# A nanobody against a DUF3558 protein, change by change

A tryptophan, the only one at our site, sat in a strand between an aspartate and a threonine. It belonged to our target, a DUF3558 domain-containing protein from Pseudonocardiaceae.

The target sequence: MLTSAERSTAGLTSVGEPKAIGSARTCDWTEPGTFGLAISVDESKGLADLRTEKKTARQVKVGAREALKVADPKADDGTCAVLLGAGESASVQIDVSNTNFTGTEAACARADKVAGLVEPKLP

The starting nanobody: QVQLQESGGGLVQPGGSLRLSCAASGDIFGIFAVGWYRQAPGHQRELVAVKIGLVMLIYTESVKGRFTISRDNARKMVYLQMNSLKPEDTAVYYCNARRRFGSPDDPGEYEYWGQGTQVTVSS

Here is the predicted structure of the unmutated complex.
Amino acid sequence: MLTSAERSTAGLTSVGEPKAIGSARTCDWTEPGTFGLAISVDESKGLADLRTEKKTARQVKVGAREALKVADPKADDGTCAVLLGAGESASVQIDVSNTNFTGTEAACARADKVAGLVEPKLP
Amino acid sequence: QVQLQESGGGLVQPGGSLRLSCAASGDIFGIFAVGWYRQAPGHQRELVAVKIGLVMLIYTESVKGRFTISRDNARKMVYLQMNSLKPEDTAVYYCNARRRFGSPDDPGEYEYWGQGTQVTVSS
């Protein structure tokens, strides 16, 4: 969960809503007219266990941590995900979607910013 | 407002395959998770597969390796490919969609269900 200062940095105006979906725990935000954000944690699947066979997945770094970024800038559909490993058997997905279904670069910038806030909290 | 309609159920022999389809209509922007659930007579509805955001896939243990969930946003479709079917997979299968936060007037608008499609694997 993000602190109040971190939520402001990410452009969020609410504390988020925690949910459980199967083995994953999510916290979701919707900023009306702008974007949606989800942070999902699965303590049973490490980064290597995620299905990342999408052609748009690329290895990146968040700080010193290895991560994956999933986006298709050519499609420019306004979506971007950053996936972080949390030890060998757990993972975090940060998922941004813009309300206008465009602006993938902006969605990725927000996903990167949130990933930077989340990464120091991981083991 | 989202409406979901399943199709593709039917009778199949053990070891066979089916592909379930779920057509979504309405405003699908806010949908961050899509999934398939099933309910056999005398049992509670159980999660089969869910896709959270862009890449996080969660399957119940009994279907891992046999079932694959996928989502086609352009066609507003969710699919469940079911291979190596067993008699214990017999159930009514329901498509599910979950909305992000941001529905302040009606908490029940988080989640949408289809009508269900029967899958019967002959014993």
């Amino acid at each position: 969960m993000l602190t109040s200062a971190e939520r402001s940095t990410a452009g969020l105006t609410s504390v988020g809503e925690p949910k459980a979906i199967g083995s994953a725990r999510t916290c979701d935000w919707t900023e009306p007219g702008t974007f949606g954000l989800a942070i999902s944690v699965d303590e049973s699947k490490g980064l290597a266990d995620l299905r990342t066979e999408k052609k748009t997945a690329r290895q990146v770094k968040v700080g010193a941590r290895e991560a994956l970024k999933v986006a298709d800038p050519k499609a420019d559909d306004g979506t971007c995900a950053v996936l972080l490993g949390a030890g060998e058997s757990a993972s975090v997905q940060i998922d941004v979607s813009n309300t206008n279904f465009t602006g993938t670069e902006a969605a990725c910038a927000r996903a990167d910013k949130v990933a930077g806030l989340v990464e120091p909290k991981l083991p | 407002q989202v409406q979901l309609q399943e199709s593709g159920g039917g009778l199949v022999q053990p070891g066979g395959s089916l592909r379930l389809s779920c057509a979504a209509s309405g405003d699908i922007f806010g949908i961050f998770a899509v999934g398939w659930y099933r309910q056999a007579p005398g049992h509670q509805r159980e999660l089969v597969a869910v896709k959270i955001g862009l890449v996080m896939l969660i399957y119940t243990e009994s279907v891992k390796g046999r079932f694959t969930i996928s989502r086609d946003n352009a066609r507003k479709m969710v699919y469940l490919q079911m291979n190596s079917l067993k008699p214990e997979d017999t159930a009514v299968y329901y498509c599910n969609a979950r909305r992000r936060f941001g529905s302040p007037d009606d908490p029940g608008e988080y989640e949408y269900w289809g009508q269900g499609t029967q899958v019967t694997v002959s014993s």

Every structure and outcome here was predicted by computer, and none was tested at the bench. Numbering ran sequentially along each chain, not by an antibody scheme. Each mutant was built on, and compared with, the best design so far: the baseline.

## Mutant 1: p.Phe101Tyr

We began by adding a hydroxyl to the binder's Phe101, in CDR3. Its partners were unknown, because the starting design could not be placed reliably. Here p.Phe101Tyr kept predicted binding about steady. The placement stayed uncertain, and the baseline stood.

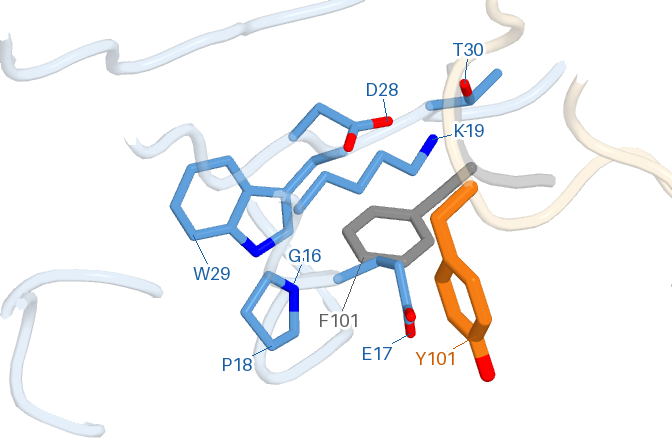
The p.Phe101Tyr change, old side chain gray and new orange, with target residues including Lys19, Asp28 and Thr30 in blue. Dashes in these pictures mark polar contacts in a single prediction; the description keeps to bonds found in a majority of the models.

## Mutant 2: p.Leu54Met

In CDR2, Leu54, also without known partners, became a more flexible methionine. Checked in silico, p.Leu54Met looked like a wash. No dependable arrangement emerged, and leucine stayed.

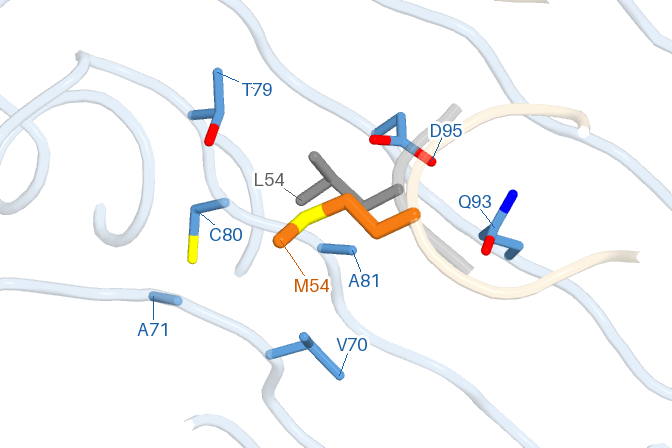
The p.Leu54Met change with target Val70, Thr79 and Ala81.

## Mutant 3: p.Ile58Phe

Further along CDR2, Ile58, its contacts likewise unknown, became aromatic. Were p.Ile58Phe adopted, the prediction ran, the target would be held more weakly. Neither structure was reliable enough to tell us why.

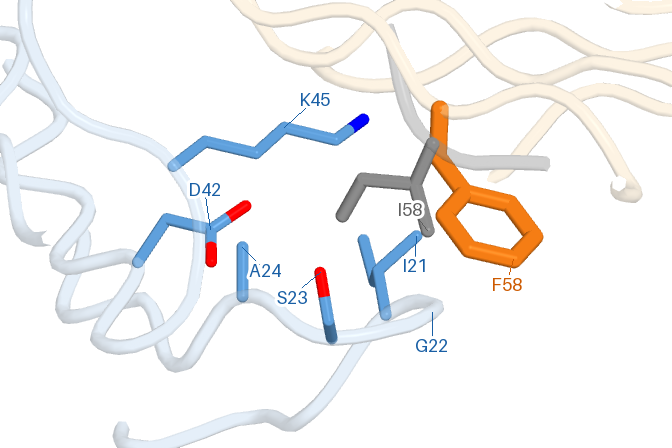
The p.Ile58Phe change with target Ala24, Asp42 and Lys45.

## Mutant 4: p.Phe101Asp

Back in CDR3, the still unplaced Phe101 traded its ring for a negative charge. Once p.Phe101Asp was introduced, the modelled interaction strengthened, giving us a new baseline.

Now we could read an interface. Asp101 formed a salt bridge with target Lys19 and backbone hydrogen bonds to target Asp28 and Thr30. Attraction to the lysine probably outweighed repulsion from that nearby aspartate.

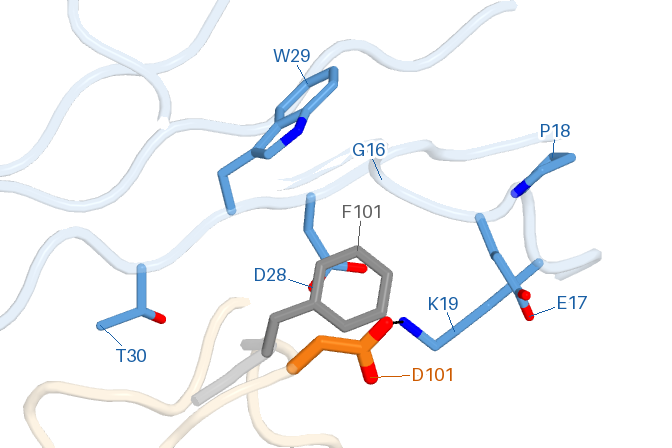
The p.Phe101Asp change with target Lys19, Asp28 and Thr30.

## Mutant 5: p.Phe32Trp

Phe32, in CDR1, rested against target Ile21, Thr26 and Asp28. For the p.Phe32Trp mutant, predicted affinity fell far below the baseline. The binder no longer had a clear position, perhaps because the larger ring did not fit against those strands.

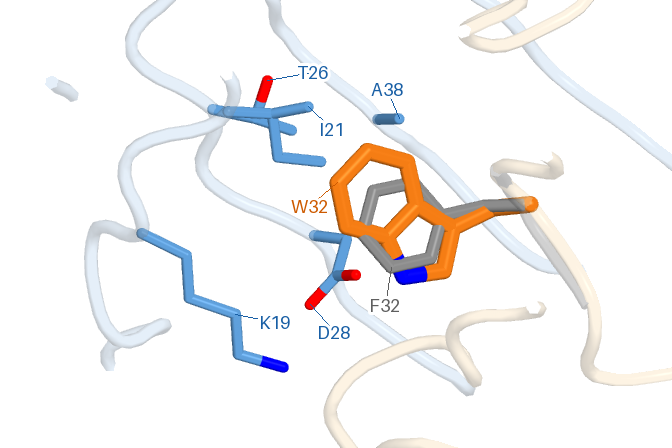
The p.Phe32Trp change with target Ile21, Thr26 and Asp28.

## Mutant 6: p.Ile52Tyr

Ile52, in CDR2, leaned on target Ile21 while its backbone hydrogen-bonded to target Gln93. Here p.Ile52Tyr lowered predicted binding. No new contacts could be trusted, but a long aromatic side chain may have been a poor substitute in a snug pairing of isoleucines.

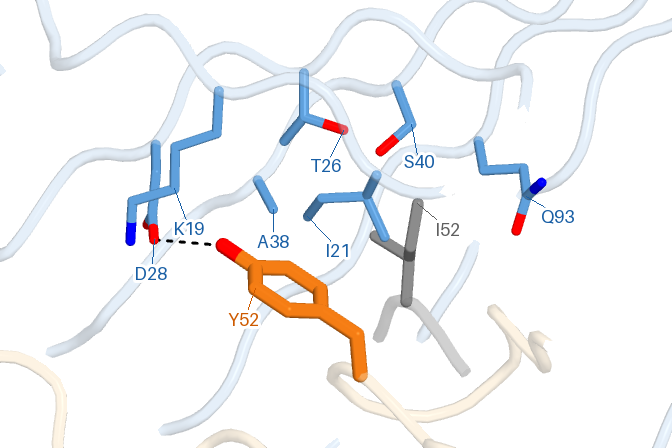
The p.Ile52Tyr change with target Ile21, Thr26 and Gln93.

## Mutant 7: p.Ile52His

The same Ile52, still against target Ile21 and bonded to Gln93, next became histidine. Checked computationally, p.Ile52His looked like a major downgrade. The placement was again unreliable. Both replacements had brought in a ring with polar atoms, suggesting that this spot preferred an aliphatic side chain.

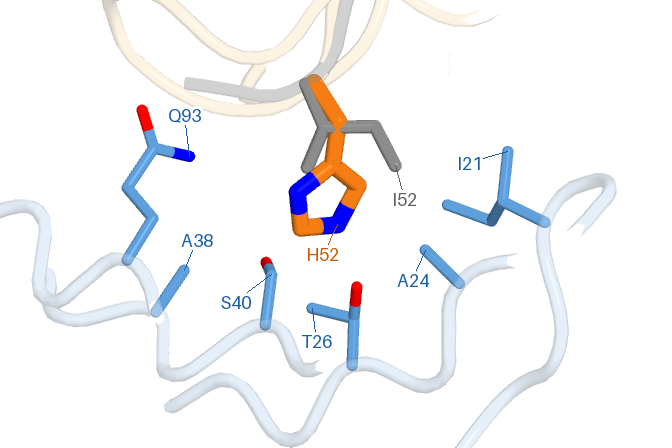
The p.Ile52His mutant laid onto the earlier design's pose, with target Ile21, Ser40 and Gln93.

## Mutant 8: p.Ala33Thr

Ala33, in CDR1, only grazed target Ile21. With p.Ala33Thr adopted, the target was expected to be held more weakly.

Threonine did reach Ile21, and binder Phe32 picked up target Ala38. However, binder Leu54 lost its backbone bond to target Gln93, and binder Ile58 left target Ala24. A hydroxyl beside a nonpolar partner may have gained too little to offset those CDR2 losses.

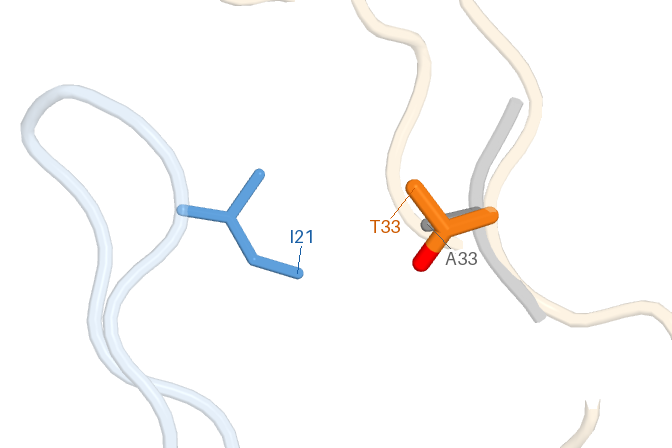
The p.Ala33Thr change with target Ile21.

## Mutant 9: p.Phe32Arg/p.Val55Thr/p.Ile58Gln

Three nonpolar binder residues became charged or polar. Phe32 had met target Ile21, Thr26 and Asp28. In CDR2, Val55 had nestled against target Thr52, Val70 and Leu83, with a backbone bond to Gln93, and Ile58 had touched target Ala24.

Once these changes were introduced, the computed interaction weakened greatly, leaving no credible pose. Lost hydrophobic packing was a plausible cause, though no single change could be blamed.

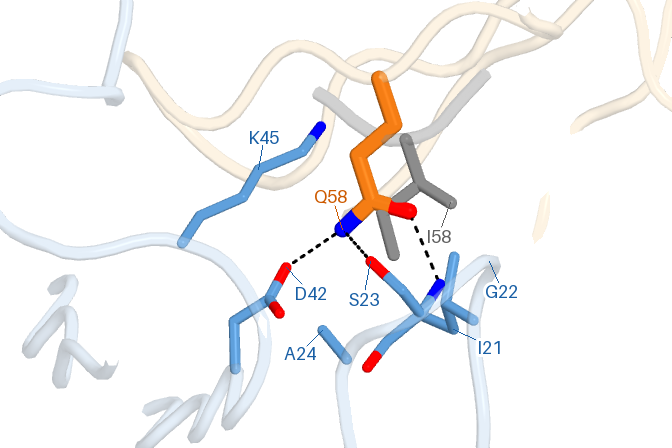
The p.Ile58Gln change with target Ala24, Asp42 and Lys45.

## Mutant 10: p.Phe32Trp/p.Ala33Val/p.Leu54Tyr

This time three binder side chains grew. Phe32 had lain on target Ile21, Thr26 and Asp28, with Ala33 brushing Ile21. Leu54 had covered target Thr79, Cys80 and Ala81, its backbone bonded to Gln93 and Asp95.

For this mutant, predicted affinity fell steeply against the baseline, and the interface became unreadable. The tryptophan had been very costly alone and might have sufficed, so we learned little about the other two changes.

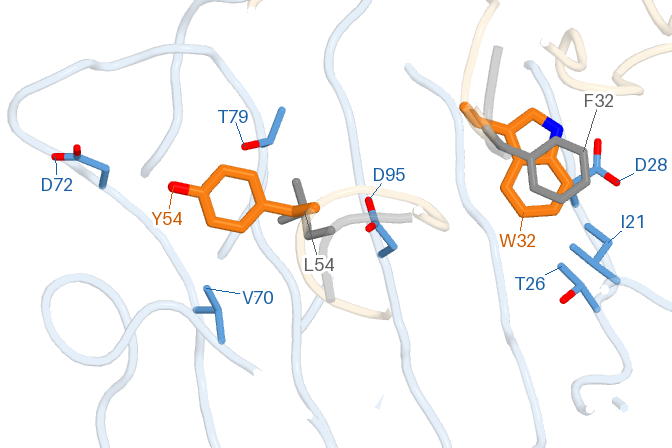
The p.Leu54Tyr/p.Phe32Trp changes with target Ile21, Asp28, Val70 and Thr79.

## Mutant 11: p.Ala33Ile

Binder Ala33, scarcely reaching target Ile21, now became isoleucine. Here p.Ala33Ile raised predicted binding greatly, and it joined Asp101 in the baseline.

Ile33 settled against target Ile21 and Thr26, and CDR1 rearranged. Its Ile28 reached the target's own Phe101, its Phe29 met target Thr30 and Phe35, and its Phe32 left target Ile21, Thr26 and Asp28. Longer than threonine and wholly nonpolar, isoleucine probably filled the space without the cost of burying a hydroxyl.

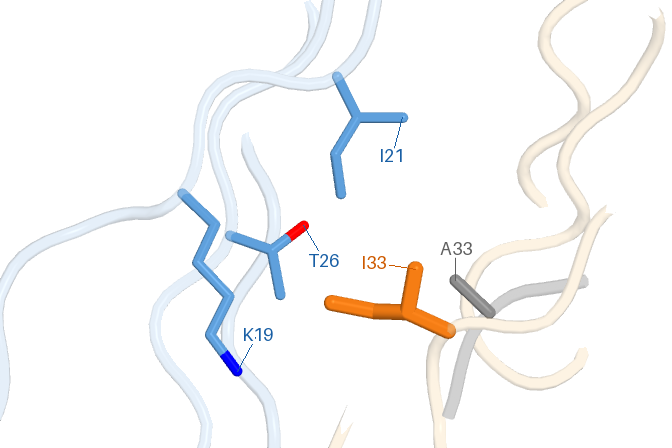
The p.Ala33Ile change with target Lys19, Ile21 and Thr26.

## Mutant 12: p.Asp101Tyr

In this baseline, binder Asp101 only skimmed target Thr30 and Pro32. Checked in silico, p.Asp101Tyr looked like a severe downgrade. The pose became uncertain, and the aspartate's faint contacts did not explain so large a loss.

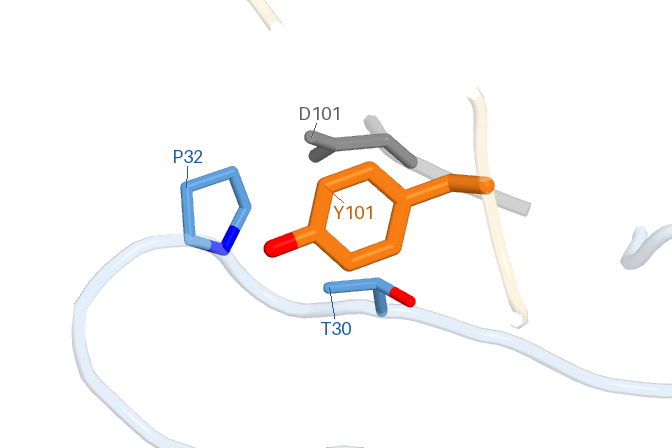
The p.Asp101Tyr change with target Thr30 and Pro32.

## Mutant 13: p.Arg100Gly

Arg100, in CDR3, touched target Gly16, formed a salt bridge with Asp28 and hydrogen-bonded with Glu17, Asp28 and Thr30, all near the target's positive Lys19. Were p.Arg100Gly adopted, the target would be held about equally tightly, according to the prediction. The baseline kept its arginine.

Gly100 retained a backbone bond to target Thr30, while binder Asp101 gained bonds to the target backbone at Glu17, Asp28 and Thr30. Binder Gly102 lost its bond with Thr30, and binder Glu109 its salt bridge with Lys19. The neighbouring aspartate apparently took over much of the arginine's work.

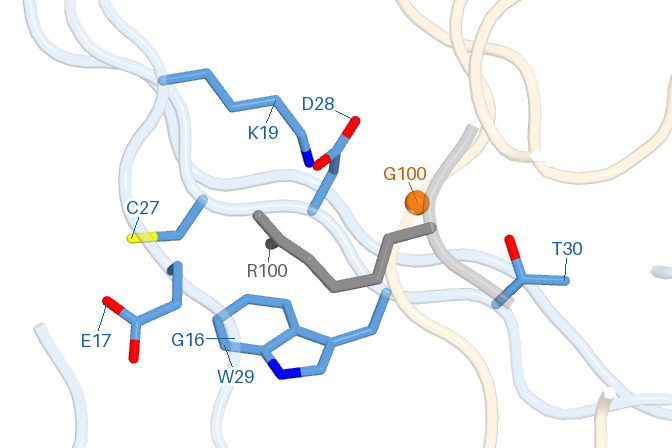
The p.Arg100Gly change with target Glu17, Lys19, Asp28 and Thr30.

## Mutant 14: p.Met56Leu/p.Leu57Thr/p.Asp101Tyr

In CDR2, Met56 stretched across target Ser40, Asp42, Ser91, Val92 and Gln93, with a backbone bond to Gln93, and Leu57's backbone bonded to target Lys45. In CDR3, Asp101 lightly touched target Thr30 and Pro32. Once all three changes were introduced, the modelled interaction strengthened, and this mutant became the baseline.

Leu56 rested on target Asp42, and both of those backbone bonds survived. Tyr101 lay against target Thr30 and Pro32, and binder Pro104 reached target Thr13, although CDR1 gave up some contacts. Remember that this tyrosine alone had fared very badly. The CDR2 changes may have let it settle differently, but we could not separate their contributions.

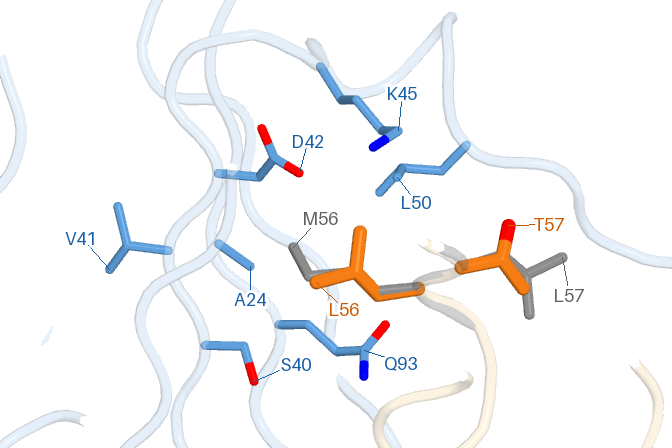
The p.Met56Leu/p.Leu57Thr changes with target Asp42, Lys45 and Gln93.

## Mutant 15: p.Leu54Val/p.Leu56Ile/p.Ile58Gly

All three changes lay in CDR2. Leu54 had covered target Val70, Thr79, Cys80 and Ala81, with a backbone bond to Asp95. Leu56 had met target Asp42 and Gln93, while Ile58 had hovered by target Ile21 through Ala24, Asp42 and Lys45.

For this mutant, computed affinity dropped far below the baseline, with no trustworthy placement. Shorter reach, altered branching or glycine's flexibility could each have unsettled the loop.

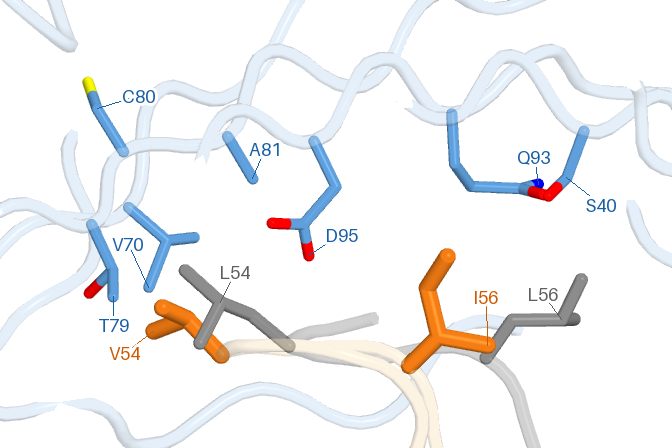
The p.Leu54Val/p.Leu56Ile changes with target Val70, Ala81, Gln93 and Asp95.

## Mutant 16: p.Gly30Asp

Gly30, in CDR1, made only glancing contact with target Asp28 and Thr30. Here p.Gly30Asp lowered predicted binding sharply.

The new aspartate found no lasting partner. Binder Phe29 lost target Phe35 and Asn98, and binder Phe32 shifted from target Gly36 to Thr26 and Asp28, although binder Val55 gained a backbone bond to target Gln93. Repulsion from Asp28, or the loss of glycine's backbone freedom, may have displaced CDR1.

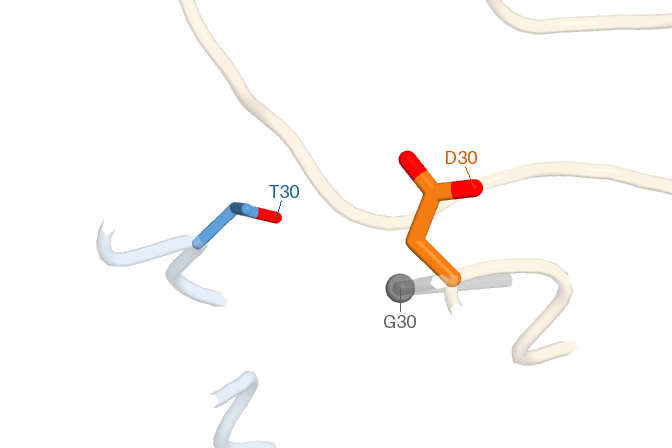
The p.Gly30Asp change with target Thr30.

## What the target wanted

The best design overall was mutant 14, differing from the start by p.Ala33Ile/p.Met56Leu/p.Leu57Thr/p.Phe101Tyr. It was predicted to bind far better than the start, through a confidently modelled interface.

Its sequence: QVQLQESGGGLVQPGGSLRLSCAASGDIFGIFIVGWYRQAPGHQRELVAVKIGLVLTIYTESVKGRFTISRDNARKMVYLQMNSLKPEDTAVYYCNARRRYGSPDDPGEYEYWGQGTQVTVSS

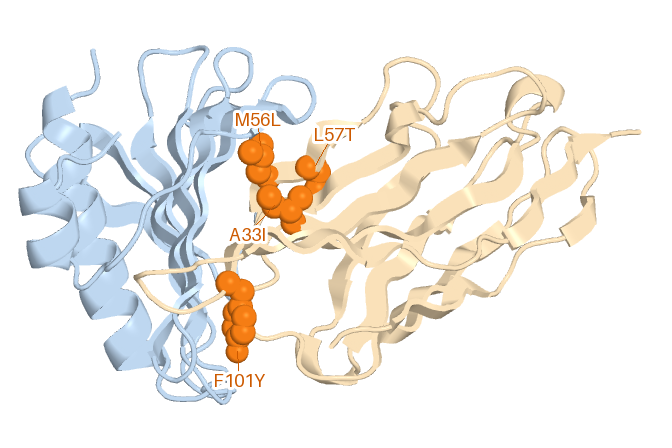
The final complex, target pale blue and binder pale orange, with side chains that differed from the start as orange spheres.

So what did the predictions favor? Around target Ile21, they favored aliphatic binder residues, notably Ile33 and Ile52, alongside Val50. In CDR2, nonpolar Leu54 and Val55 covered the patch around target Val70, while the loop's backbone bonded to target Lys45, Gln93 and Asp95. In CDR1, Phe29 and Phe32 spread over the target's strands, with a small Gly30 between them. CDR3 hydrogen-bonded along target Asp28 and Thr30, and Arg100's side chain appeared dispensable. Binder position 101 depended on context: aspartate helped first, and tyrosine was favored only together with Leu56 and Thr57.

On the binder, the predictions argued against tryptophan at 32, polar rings at 52, threonine at 33, aspartate at 30 and, in the starting design, phenylalanine at 58. They also disfavored trimming CDR2 in several places, or making several hydrophobic contacts polar at once.